# Fitting a helical minibinder to a DksA C4-type domain-containing protein

A tryptophan in a loop marked the middle of the binding site on this target, a DksA C4-type domain-containing protein from Alcaligenaceae. To one side lay a helix with a hydrophobic face, and to the other lay strands rich in basic residues.

Target sequence: MTEARARLDFLTVTYPRLFPVGPLAWGFEHGDGWTELIATLCERLNTILEADSDARFGVRQVKEKFGALRFYYELKQARDDTVRLIRQAVDLAETASASVCESCGRPSQMRRDDGWYTTRCELCYPNPA

Starting binder, 75 residues forming two helices: NEEEKQRLLKEYEYYIQEGRPIYKKLSPLIDRLYDEGDKLSPEEKAQIEKDLKIYEEMFQPSVQEQIKILRKLFQ

Backbone model:
Amino acid sequence: MTEARARLDFLTVTYPRLFPVGPLAWGFEHGDGWTELIATLCERLNTILEADSDARFGVRQVKEKFGALRFYYELKQARDDTVRLIRQAVDLAETASASVCESCGRPSQMRRDDGWYTTRCELCYPNPA
Amino acid sequence: NEEEKQRLLKEYEYYIQEGRPIYKKLSPLIDRLYDEGDKLSPEEKAQIEKDLKIYEEMFQPSVQEQIKILRKLFQ
């Protein structure tokens, strides 16, 4: 267990309203390069929820799938504008993940390699010679 | 200090591994709900939600220990 990985998991303590049951069961199931992207999303979601005190939010799972971020959440008792803003924030983060190296966080693009999709830069995932 | 940090990181890893059997049952349910939700009946969705709640409750003691360790590392 690395300090960088545990620091990513600490977001679940930093934003208790987003993680009402605490740390995710298997943590964040993606590389450390998306840490800043996740942190920015968490702060935006927390701000949206501060404006809707009745809303019940919870992250269910955060992972990579087909080279992009998948951010699964539950939302109940929210106003319609809260629902829309949260959907928009999550959609933007998932879309942005396809331009951020999953391993190091530098600008990247989604690539297809031998039947897989990955969003990793040339340094972190070099093309086969 | 660095020695204490490494001890805390090992203890944290222990609690994550303790939850692994529970996670193995949760992950497929979450995948069905969010990736295949449009193919599920309302009754199937309700059953998955019920099962997820049961598993989340079973995992809570490990989660509380995880929170304690993370606070020691980063607060």

All structures here were computer models, and all effects on binding were predicted from them rather than measured. Each variant was built on the best design so far, called the reference, and compared with it.

## The target's first helix and central loop

F74I shrank a residue at the end of binder helix 2 whose ring lay against target E3, A6, R7 and F10. In the predictions, the variant looked like a far worse binder than the reference. It could not be placed reliably on the target, suggesting that a branched aliphatic side chain was a poor substitute for the broad ring.

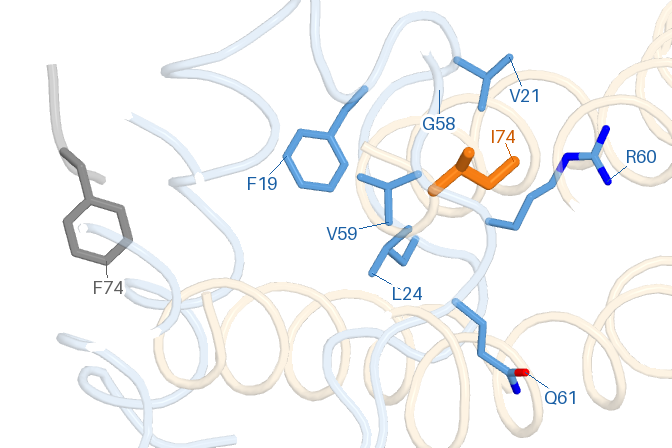
F74I overlaid on the reference pose, with the old side chain gray, the new one orange and target residues including F19, V21 and L24 blue. Each close-up shows one of several predicted models, with close polar atoms joined by dashes; a bond that most other predictions lack is treated as absent in the text.

Y23H and L52I came together. In binder helix 1, Y23 touched target A25, W26 and E29 and hydrogen-bonded to E29 and Q61, while L52 in helix 2 only grazed target R60. Once both edits were made, the modelled interaction was greatly strengthened, and this variant became the reference. H23 kept the W26 contact and the E29 bond, and I52 remained marginal. The smaller ring may have fitted the loop better, although neither edit was tested alone.

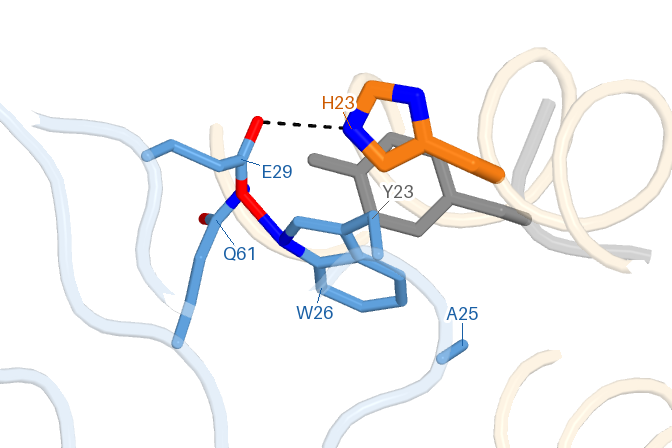
Y23H beside target A25, W26, E29 and Q61.

G19N added a side chain where helix 1 scarcely reached target A25. It seemed to help predicted binding and was carried forward. N19 rested against A25 and hydrogen-bonded to its backbone, so the short amide probably bridged a gap that glycine had left.

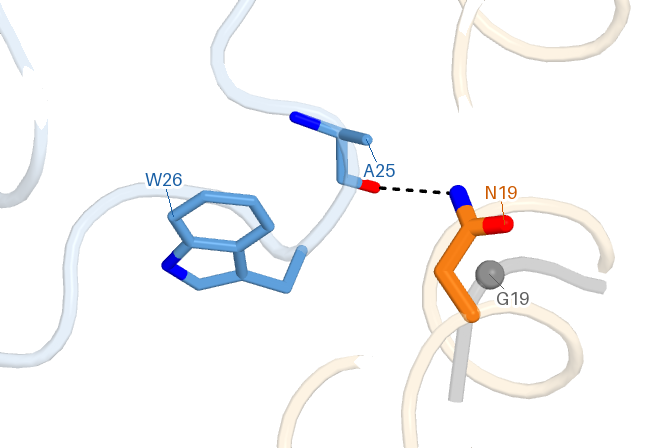
G19N beside target A25 and W26.

## The basic strands and the hydrophobic face

D31F replaced a helix 1 aspartate that formed salt bridges with target K63 and K65. The variant was predicted to bind far worse than the reference. F31 found no lasting partner, and the bond from binder S27 to target Q61 also disappeared. The lysine pair likely needed a countercharge, which phenylalanine could not supply.

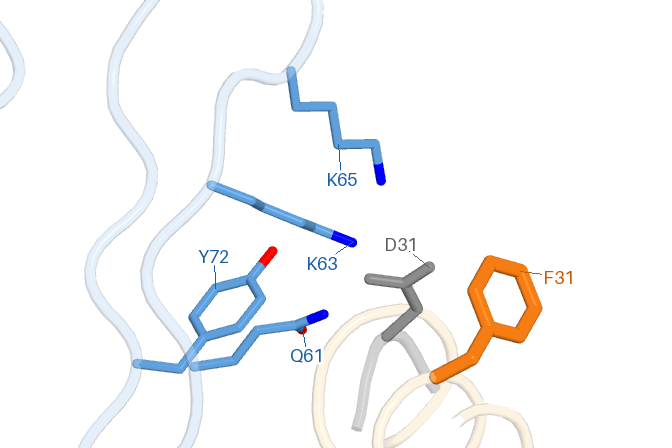
D31F with target Q61, K63, K65 and Y72.

The next variant combined L26Y, I52L and K68E. Binder L26 had leaned on target W26 and I52 by now on target R60, while K68 made no persistent contact. With these edits, the computed interaction was strengthened, and all three were kept. Y26 hydrogen-bonded to the R60 backbone, the restored L52 still touched R60, and E68 had no steady partner. The added hydroxyl offered a plausible explanation, but its share could not be separated.

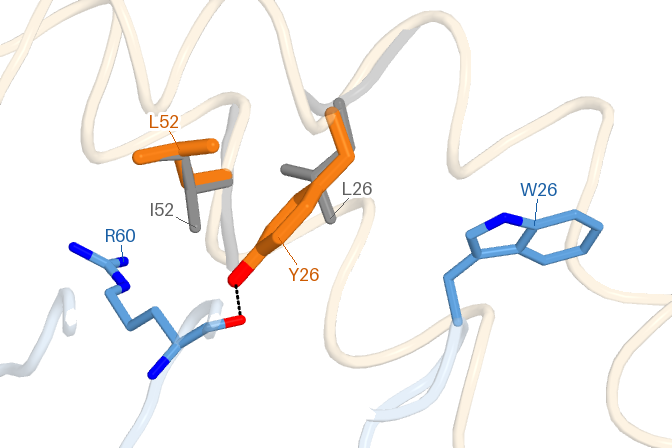
L26Y and I52L with target W26 and R60.

L70M and F74I changed neighbours on helix 2. L70 had covered target A6, D9, F10 and V13, and F74 shared A6 and F10. The pair seemed to hurt predicted binding severely, and no dependable pose emerged. Because F74I alone had done the same earlier, this revealed little about methionine.

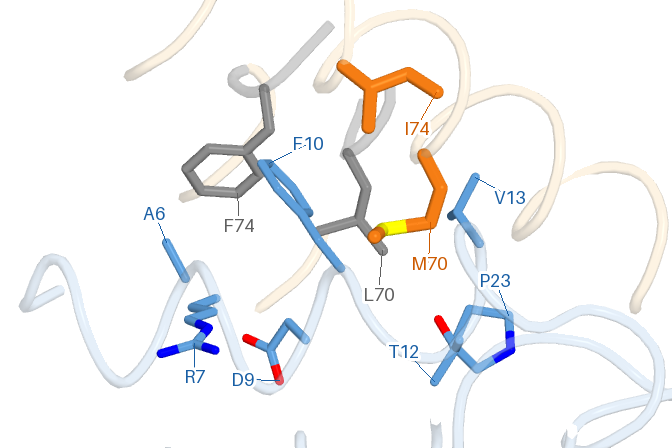
L70M and F74I with target residues including A6, R7, F10 and V13.

L33Y enlarged a helix 1 residue that only brushed target R60. In the models, this looked like a worse binder than the reference. Y33 engaged R60 no further, while binder Y26 lost its bond to the R60 backbone and binder Q17 and R20 left target W26. The cost may therefore have been indirect.

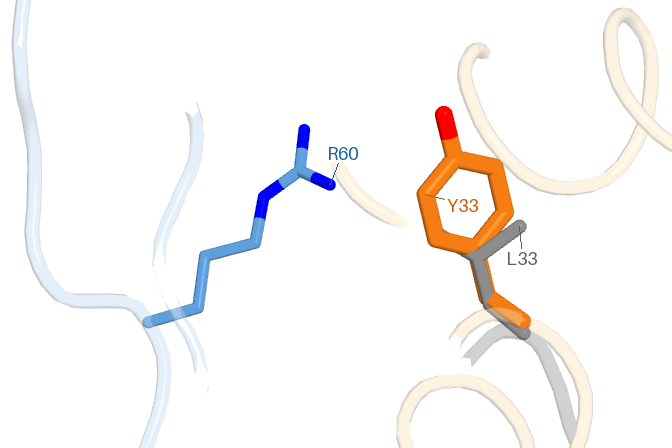
L33Y near target R60.

## The tryptophan loop and the target's N-terminus

H23Y restored the original tyrosine, alongside F59M in helix 2. H23 had contacted target W26 and E29, and F59 had rested on target A25. Once the edits were made, the predicted interaction was undermined. Y23 regained its bond to target Q61 and M59 still met A25, but bonds from binder S27 to target K63 and from binder Y34 to target R60 vanished. This fitted a preference for histidine, though losing the F59 ring could also have mattered.

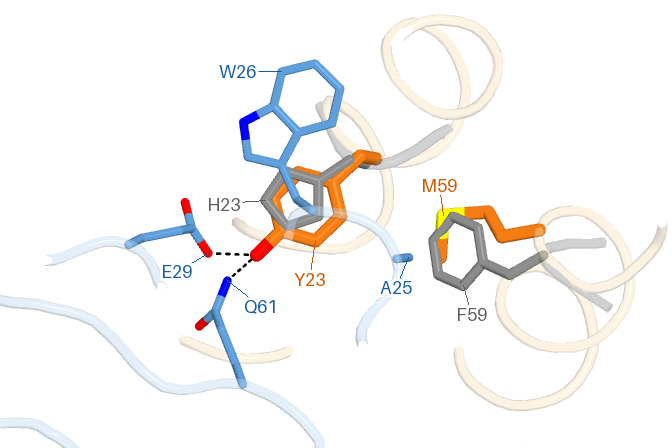
H23Y and F59M with target A25, W26, E29 and Q61.

Y12E and E49F altered opposite ends of the interface. Y12 had touched target M1 and hydrogen-bonded to D9, while E49 had formed a salt bridge with target R60, close to the like charge of E74. Together the edits seemed to hurt computed binding badly, leaving no trustworthy pose. Repulsion between E12 and D9, loss of the salt bridge, or both could have been responsible.

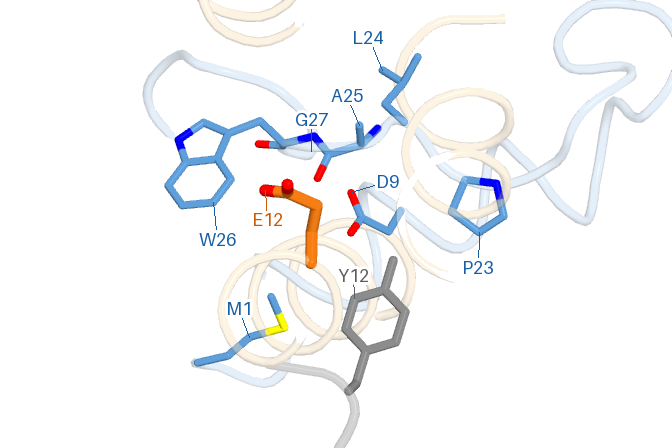
Y12E overlaid on the reference pose, with target residues including M1, D9 and W26.

R20V shortened a helix 1 side chain that lay against target W26. The variant looked like a weaker binder than the reference in the predictions. V20 held no steady contact, probably because valine lacked both arginine's reach and its flat cationic group, which suits an aromatic ring.

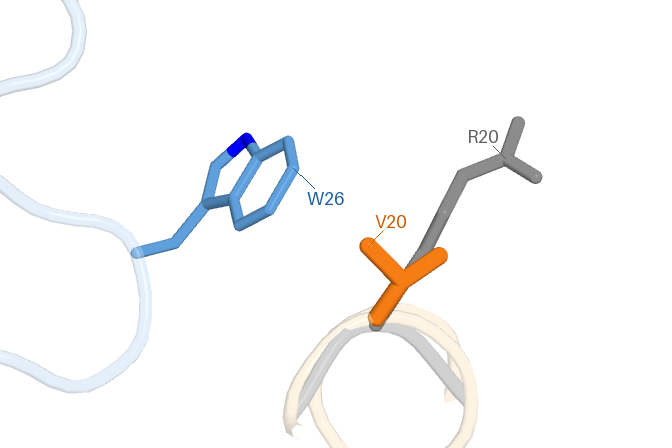
R20V beside target W26.

H23R, F59Y and Q75L changed residues that touched target W26 and E29, A25, and F10, respectively. With all three in place, the modelled interaction was weakened. R23 formed a salt bridge with E29, Y59 additionally reached W26, and L75 stayed on F10. However, binder Q17 and R20 lost W26, and binder Y26 lost its backbone bond to target R60. These losses may have outweighed the local gains.

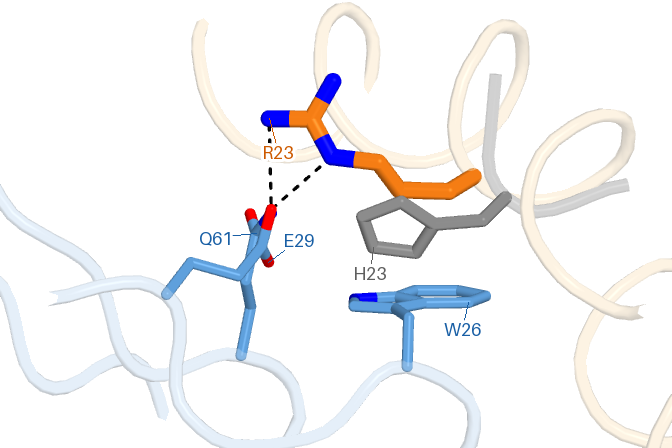
H23R with target W26, E29 and Q61.

## Both flanks of the site

H23L, I30Y and L70G spanned the interface. H23 had bonded to target E29, I30 had nestled against target R60, Q61 and Y72, and L70 had covered the target helix. The set seemed very harmful to predicted binding. The binder shifted, bringing L23 to target P23 and A25 and Y30 to target V21, while G70 hardly reached F10. Losing a polar anchor and hydrophobic packing together probably dislodged it.

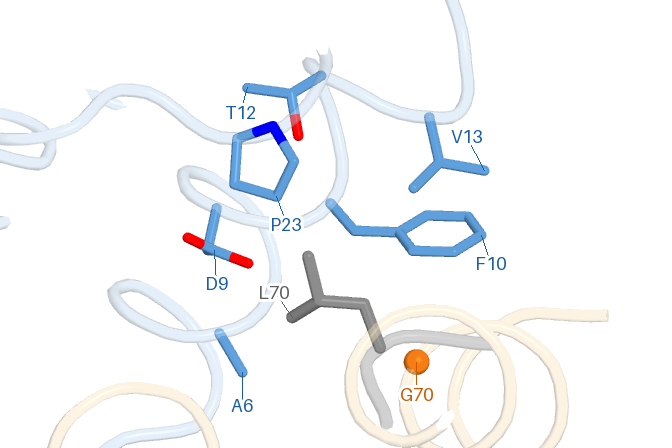
L70G with target residues including A6, D9, F10 and V13.

L9V, E49Q and L70A came next. L9 had touched target T2 and E3, E49 had paired with target R60, and L70 had sat among target A6, D9, F10 and V13. The variant was computed to be a far worse binder than the reference, and its placement was uncertain. Trimming two leucines and neutralising an acid plausibly loosened both flanks.

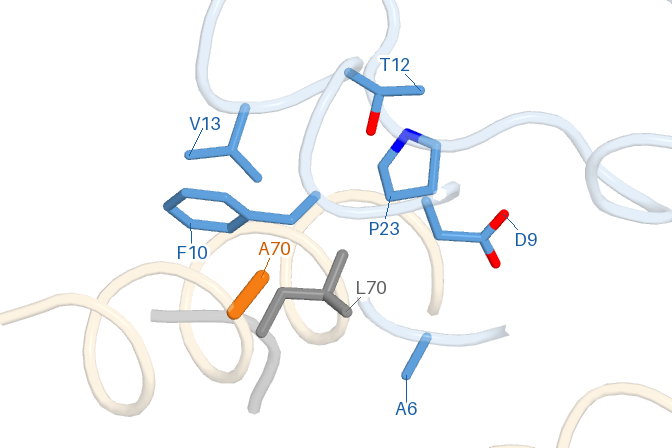
L70A overlaid on the reference pose, with target residues including A6, F10 and V13.

E13W, H23I and L33D replaced two hydrogen-bonding residues and a peripheral leucine. E13 had bonded to the backbone of target M1 and H23 to target E29, while L33 had skimmed target R60. Once these edits were made, the predicted interaction was severely undermined. With no reliable pose, the cause remained unclear, although isoleucine could not have reproduced the histidine's hydrogen bond.

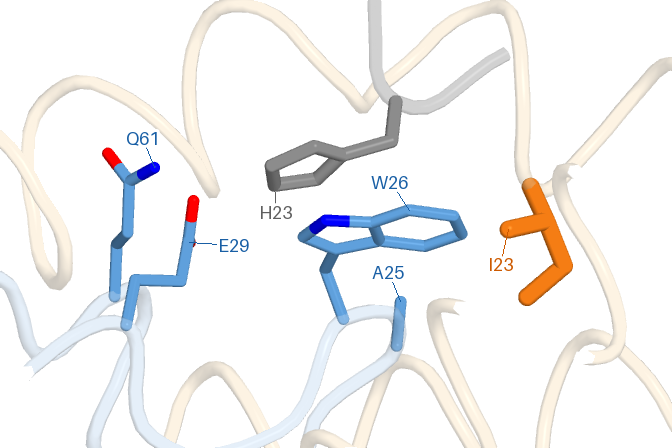
H23I overlaid on the reference pose, with target A25, W26, E29 and Q61.

Q17R, I30M and Y34F all lay in helix 1. Q17 had touched target W26, and I30 and Y34 had packed against the strands, where Y34 also hydrogen-bonded to target R60 and the Y73 backbone. The trio seemed to hurt modelled binding greatly. M30 and F34 kept their packing partners, but both hydrogen bonds were gone and R17 had no stable contact. The missing hydroxyl was a likely contributor, though it was not tested separately.

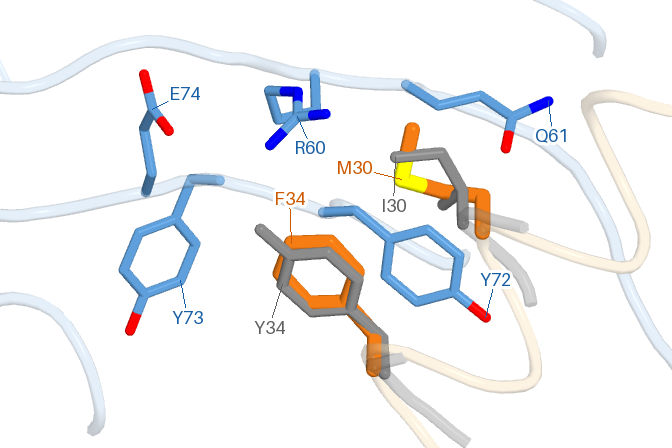
Y34F and I30M with target R60, Q61, Y72, Y73 and E74.

E13I and L70G replaced the glutamate that bonded to target M1 and the leucine on the target helix. In the predictions, this looked like a much poorer binder than the reference. Neither new residue held a contact, and binder K5 lost its salt bridge to target E3, suggesting that the grip on the target's N-terminal region had loosened.

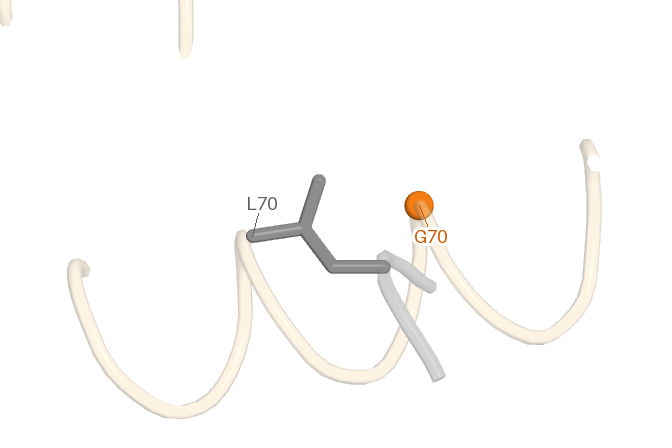
L70G with the old binder overlaid on the new pose and no target residue near enough to draw.

## The whole interface

The best design carried G19N, Y23H, L26Y and K68E, with position 52 back at leucine. It had a confidently modelled interface and was predicted to bind far better than the starting design.

Final binder: NEEEKQRLLKEYEYYIQENRPIHKKYSPLIDRLYDEGDKLSPEEKAQIEKDLKIYEEMFQPSVQEQIEILRKLFQ

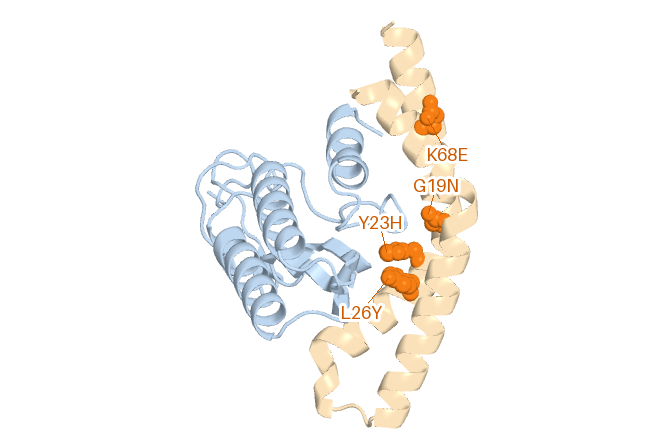
The final complex, with the target pale blue, the binder pale orange and side chains that differ from the start as orange spheres.

Against the target's first helix, the predictions favored large hydrophobic side chains. The evidence was clearest for binder F74, since L70 was only edited in combination. Nearby, binder Y12 and E13 supplied hydrogen bonds. At the target's tryptophan loop, the favored binder residues were a small amide at 19, a long arginine at 20 and, on evidence from combined edits, a compact hydrogen-bonding histidine at 23.

Along the basic strands, the predictions favored an acid at binder position 31, in a design that also paired D35, E49 and E56 with target cations, packed I30 against the strands, and bonded Y26 and Y34 to the target backbone. They argued against shrinking the hydrophobic anchors, exchanging charged or hydrogen-bonding partners for nonpolar groups, and adding a bulky ring at the peripheral position 33.